# Refining a minibinder against an AsnC/Lrp ligand binding domain

The target was a transcription regulator AsnC/Lrp ligand binding domain-containing protein from Gammaproteobacteria.

Target sequence: MALLDGTKLNCGVTVFVSIRTNQHTAAWLKKFASVVTDFPEVVEFYRMSGETDYLLRVVVPDIAAYDNFYQRLIEAVDLSDVSSSFAMEQIKYTTSLPLNYA

Starting binder sequence: SLSFSHAGLDIEFVDDAVRLRAKERDVTAIVTLRYREDGQIRARQRTARIKKGQTVELLFGPRVERNVVEFSLRVR

Co-folded model of the target and the binder:
């Protein structure tokens, strides 16, 4: 478990946060979006279709920092269901678009 | 072994299990491990209701735990 190896935790941890909510008003979304975008730990924020309503990509130096972020998030916004998925291995990463479809 | 605290749980990966201890309140913990097996990514999920102060072990087996690519936790 390379990302949870104690010797590698100081190099950064990526966590995917899946959020479900029973709050679907425009007012709630505006508050939620404002709160989330103010967290510097959140590097990507998506509104999803399907079983998850929102997806965050969170980058922190270690799991203790993630737990601190998690506590601040759930105190700032009333969330029905939060799942934290800790990335253990990055199999592929690219910012290049596949040009062969153009 | 790897151990840490998150969402009110003490969490420890031991030989063939994930050990969870609820520190302050009763919780329901849902743990999903995604792991590599024969070039494929598979998932195995375990759920525990844990009383305050109780420790439980969620058995996944050493082949699963040695090959984990993603650890997911939901606490209720």
């Amino acid at each position: 478990m390379a990302l949870l190896d104690g010797t590698k935790l100081n190099c950064g941890v990526t966590v995917f946060v899946s959020i479900r909510t029973n709050q679907h008003t425009a007012a709630w979304l505006k508050k939620f979006a404002s709160v989330v975008t103010d967290f510097p730990e959140v590097v990507e924020f998506y509104r999803m279709s399907g079983e998850t309503d929102y997806l965050l990509r969170v980058v922190v130096p270690d799991i203790a920092a993630y737990d601190n972020f998690y506590q601040r998030l759930i105190e700032a916004v009333d969330l029905s269901d939060v799942s934290s998925s800790f990335a253990m291995e990055q199999i592929k990463y690219t910012t290049s678009l596949p040009l062969n479809y153009a | 072994s790897l151990s840490f605290s998150h969402a009110g749980l003490d969490i420890e990966f031991v030989d063939d299990a994930v050990r969870l201890r609820a520190k302050e309140r009763d919780v329901t913990a849902i743990v999903t491990l995604r792991y590599r097996e024969d070039g494929q990514i598979r998932a195995r999920q375990r759920t525990a209701r844990i009383k305050k102060g109780q420790t439980v072990e969620l058995l996944f087996g050493p082949r699963v735990e040695r090959n984990v690519v993603e650890f997911s936790l939901r606490v209720r």

Every structure and binding outcome described here was predicted by computation, not measured.

## 1. F71L

Binder F71, in strand 7, made a backbone hydrogen bond with target F86 and also packed against it. The F71L candidate was predicted to be about as good a binder as the reference, which remained the starting design. Leucine kept both contacts, suggesting that an aromatic ring was not essential here.

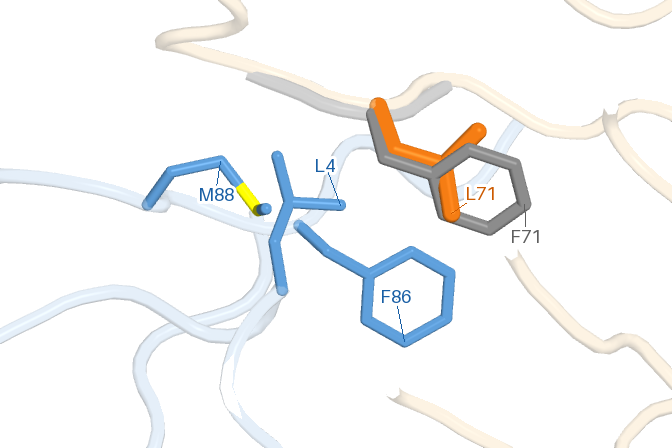
F71L, with the old side chain in gray, the new one in orange, and target L4, F86 and M88 in blue. Throughout, dashed lines are the polar contacts of just the one model drawn; the description keeps to bonds found in a majority of the models.

## 2. H6Y/E70K

Binder H6, in strand 1, touched target Y66, Y70 and F86 and hydrogen-bonded to D67. Binder E70, in strand 7, touched and hydrogen-bonded to target S85. Judged against the reference, the pair diminished predicted binding and was discarded. The binder could not be placed reliably on the target, so no contacts were available to explain the loss.

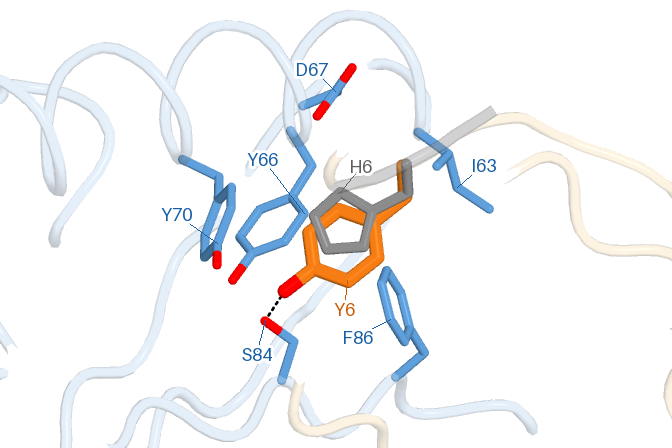
H6Y among target Y66, D67, Y70 and F86.

## 3. A7G/R76V

Binder loop residue A7 rested on target Y70 and hydrogen-bonded through its backbone to D67, while binder R76, in strand 7, formed a salt bridge with target D81. This candidate was expected to bind more weakly than the reference and was set aside. Its position on the target was uncertain. A floppier loop or the removal of the charge facing D81 could each have contributed.

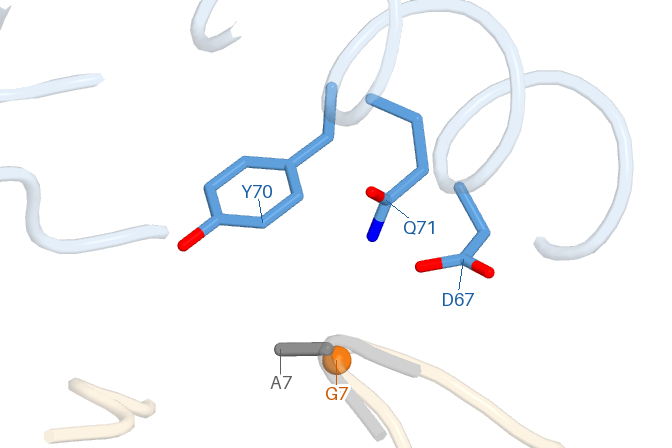
A7G beside target D67, Y70 and Q71.

## 4. F4Y/R74N

Binder F4, in strand 1, touched target I63. Binder R74, in strand 7, lay against target D81 and S83 and formed a salt bridge with D81. The candidate was one to drop, with worse predicted binding.

Tyrosine still touched target I63, and asparagine hydrogen-bonded to target D81, S83 and the V82 backbone. However, the salt bridge disappeared, as did the contact between binder H6 and target F86. The new polar bonds may not have repaid the cost of shedding water, though neither replacement was tested alone.

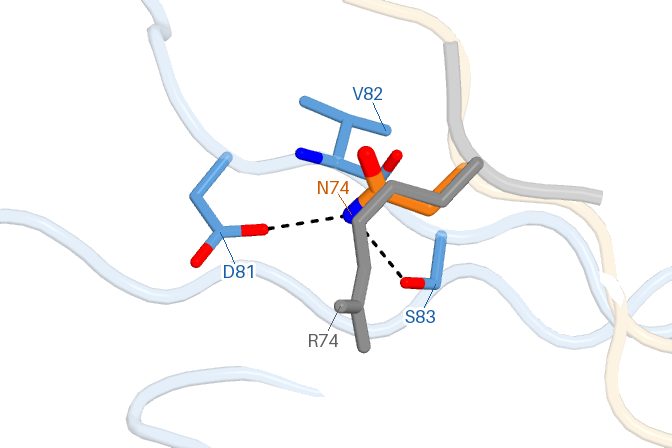
R74N with target D81, V82 and S83.

## 5. H6F

This replacement changed only binder H6, which sat among target Y66, Y70 and F86 and hydrogen-bonded to D67. With H6F adopted, the target was predicted to be held more tightly, and this candidate became the reference.

Phenylalanine gave up the hydrogen bond and packed against Y66, D67 and Y70 on the target helix. Binder F71 gained contact with target M88 and binder L73 with target F86, while binder F13 lost target M1. A nonpolar ring probably suited this largely aromatic patch better than polar histidine did.

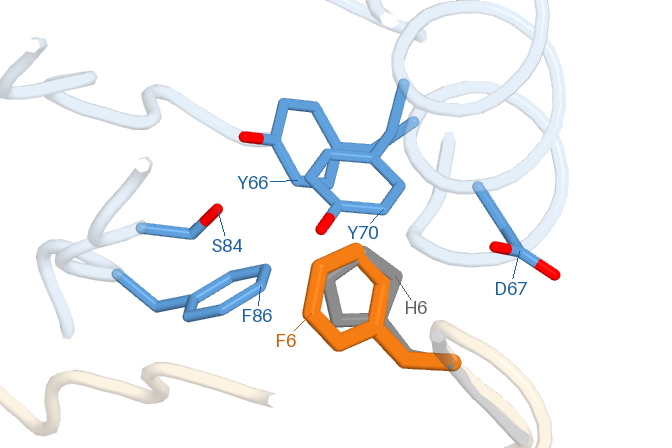
H6F with target Y66, D67, Y70, S84 and F86.

## 6. L73F

Binder L73, in strand 7, paired its backbone with target S84 and leaned on F86. The modeled complex suggested that L73F left binding about the same, so the reference stood. Phenylalanine kept both contacts, while binder S72 lost its hydrogen bond to target S85. The extra bulk apparently found nothing new to grip.

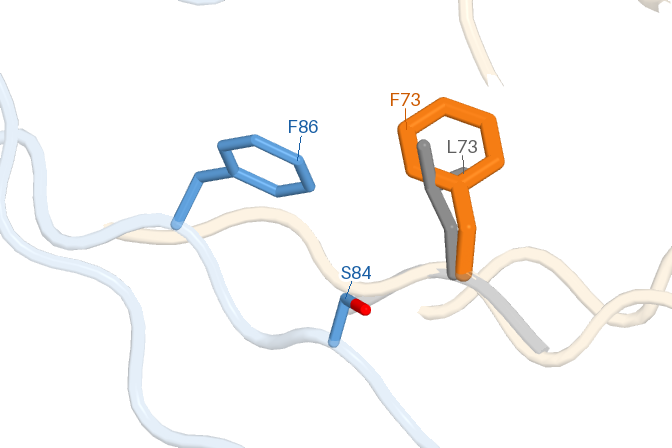
L73F next to target S84 and F86.

## 7. V68N

Binder V68, in the loop before strand 7, only grazed target M88. The V68N candidate was a worse predicted binder than the reference and was not kept. Asparagine's contact with M88 was just as marginal. Elsewhere, binder F6 gained target F86, but binder A7 and L73 lost their packing against target Y70 and F86, respectively. The harm may have been indirect, through a shift in how the binder sat.

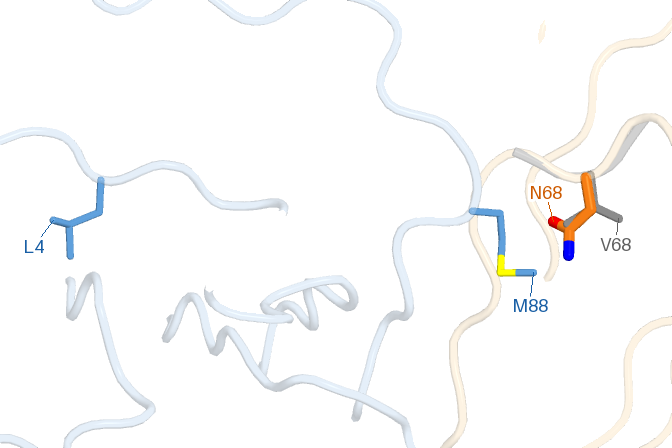
V68N near target L4 and M88.

## 8. I41V

Binder I41, in strand 5, had no consistent contact with the target. Judged against the reference, I41V made essentially no difference to computed binding and was not carried forward. Valine made no lasting contact either, which probably explained why losing one methyl group mattered so little.

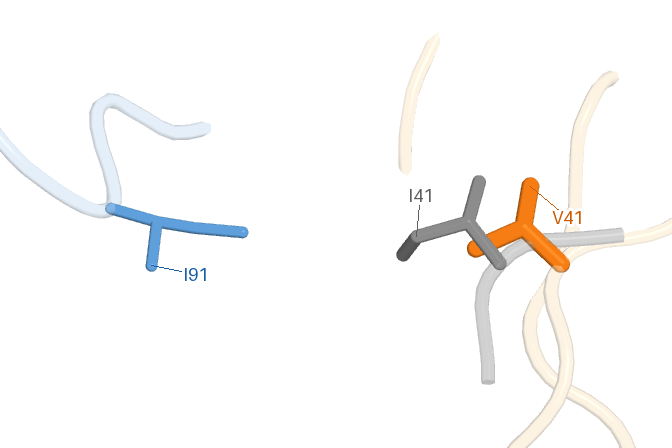
I41V shown with target I91.

## 9. F4M

Binder F4 rested against I63 on the target helix. Compared with the reference, the F4M candidate was expected to bind more weakly, so phenylalanine stayed. Methionine still reached I63, while target F86 gained contact with binder F6 and lost it with binder L73. A flexible chain may have supported this edge of the interface less well than a rigid, nonpolar ring.

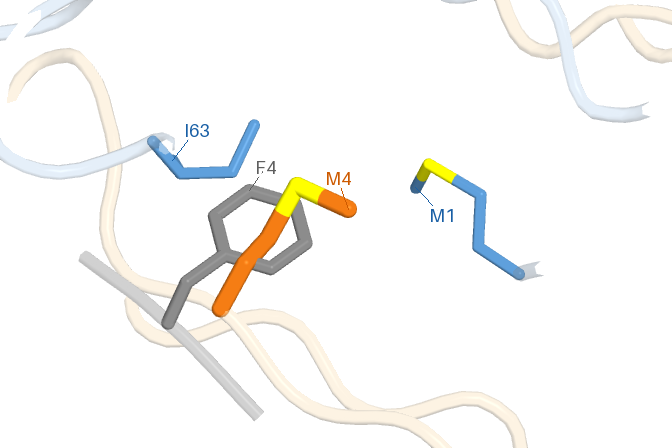
F4M beside target M1 and I63.

## 10. F71W

In the reference, binder F71 packed against target F86 and M88 and shared a backbone hydrogen bond with F86. F71W was another to drop: it bound worse in the prediction. Tryptophan retained those contacts and binder F6 gained target F86, but binder S72 lost its hydrogen bond to target S85 and binder L73 came off F86. Since leucine had been tolerated here, the larger ring may have crowded its neighbors.

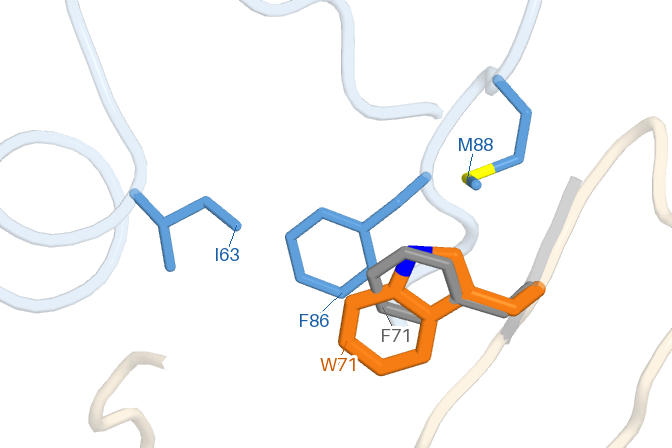
F71W among target I63, F86 and M88.

## 11. F6Y/R74E

Binder F6 lay against target Y66, D67 and Y70, and binder R74 formed a salt bridge with target D81. With both replacements in place, the target was predicted to be held far more weakly, and the pair was rejected. No trustworthy arrangement of the complex emerged. Glutamate plausibly repelled target D81, but its effect could not be separated from that of the tyrosine.

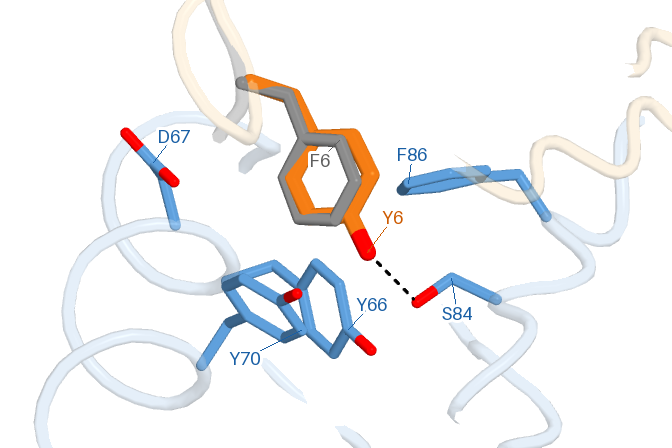
F6Y with target Y66, D67, Y70, S84 and F86.

## 12. A7F

Binder A7 touched target Y70 and made a backbone hydrogen bond to D67. The modeled complex suggested that A7F loosened binding, so the reference was retained. Phenylalanine kept both interactions and also reached target Q71 and I74. Binder V68 settled against target M88, but binder L73 lost target F86. Extra contact along the helix may have come at the expense of the fit along the strand.

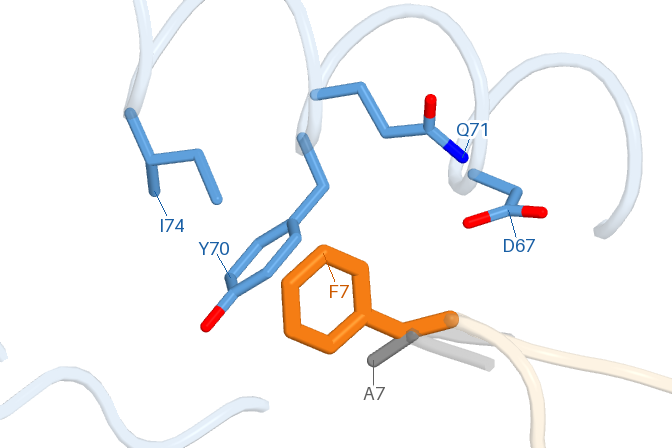
A7F alongside target D67, Y70, Q71 and I74.

## 13. R74L

Binder R74, which packed against target D81 and formed a salt bridge with it, was now replaced alone. The R74L candidate was a better predicted binder than the reference and took its place, carrying H6F along.

Leucine lay against target D81 and S83 with no salt bridge. Exposed charge pairs often contribute little because water competes for both partners, so compact nonpolar packing may have been worth more here.

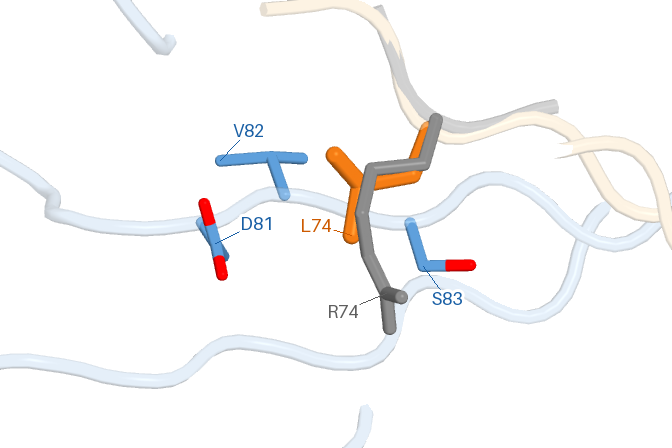
R74L with target D81, V82 and S83.

## 14. V68A/E70M

In the new reference, binder V68 touched target M88 and binder E70 touched target S85. Judged against that design, V68A/E70M improved predicted binding, and the candidate became the reference.

Alanine kept the M88 contact, methionine reached target F16 as well as S85, and binder F13 gained contact with target M88. A long nonpolar side chain probably suited F16, and the smaller loop residue may have let the binder settle closer. Neither replacement could be credited alone.

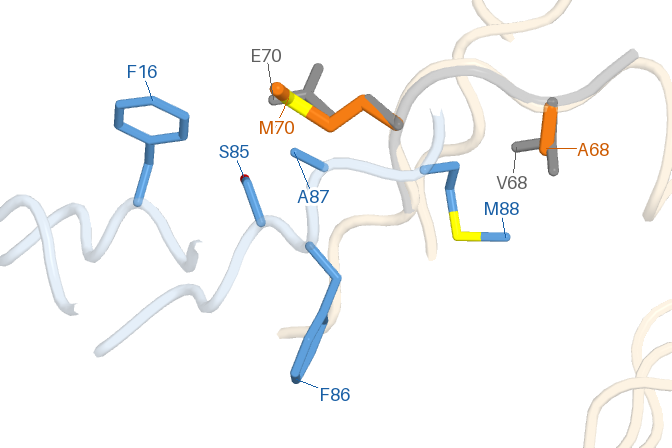
V68A/E70M with target F16, S85, F86, A87 and M88.

## 15. F6L

Binder F6 by now contacted target Y66, D67, Y70, S84 and F86. The F6L candidate was expected to bind about as tightly as the reference, which stayed unchanged. Leucine kept target Y66, D67 and F86. Binder L74 gained target V82, while binder M70 lost target F16. Nonpolar character seemed to matter more at position 6 than aromaticity.

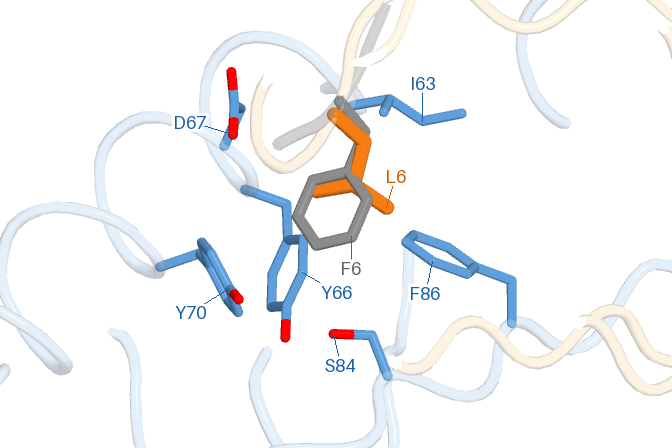
F6L among target Y66, D67, Y70, S84 and F86.

## 16. F6Y

Binder F6, nestled between target Y66, D67 and Y70 on the helix and S84 and F86 on the strand, became tyrosine with no accompanying replacement. This candidate was dropped, as its predicted binding was worse than the reference's.

Tyrosine kept all those contacts and added a hydrogen bond to target S84, and binder L74 gained target V82. Burying the hydroxyl probably cost more than the bond returned, consistent with histidine also faring worse than phenylalanine.

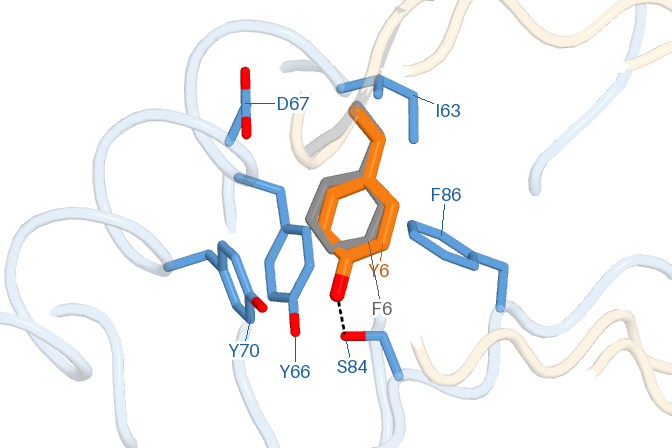
F6Y surrounded by target I63, Y66, D67, Y70, S84 and F86.

## The final design

The best design carried H6F/V68A/E70M/R74L. It was predicted to bind far better than the starting design, and its interface was modeled with confidence.

Final sequence: SLSFSFAGLDIEFVDDAVRLRAKERDVTAIVTLRYREDGQIRARQRTARIKKGQTVELLFGPRVERNAVMFSLLVR

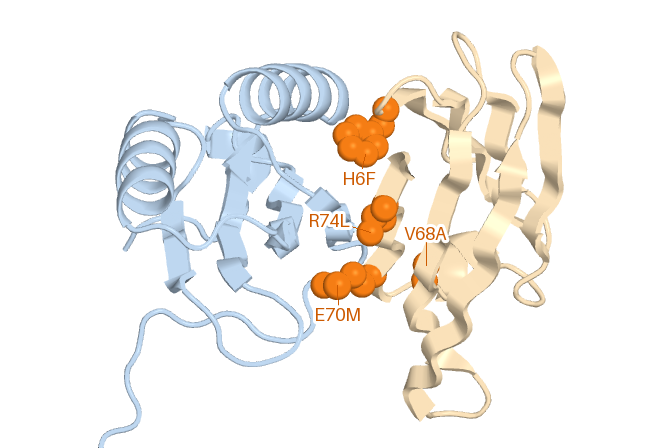
The final complex, with the target in pale blue, the binder in pale orange, and the side chains changed from the start as orange spheres.

## What this target wants from a binder

The predictions favored a binder strand paired with the target's own, with binder V69, F71 and L73 making backbone hydrogen bonds along target S84, F86, M88 and E89. Salt bridges flanked this pairing, from binder R36 to target E89 and from binder R76 to target D81, though neither was tested alone.

Around that strand, the predictions favored nonpolar side chains of the right size. Binder position 6 did best with phenylalanine or leucine between the target's helix and strand, and positions 71 and 73 accepted either residue against target F86. Position 74 preferred leucine to arginine, position 4 preferred phenylalanine to methionine, and alanine at 68 with methionine at 70 helped as a pair.

The predictions argued against polar rings at binder position 6, asparagine at 68, and the bulk of phenylalanine at 7 or tryptophan at 71. A negative charge facing target D81 was also suspect. Additional hydrogen bonds or contacts did not by themselves bring tighter predicted binding.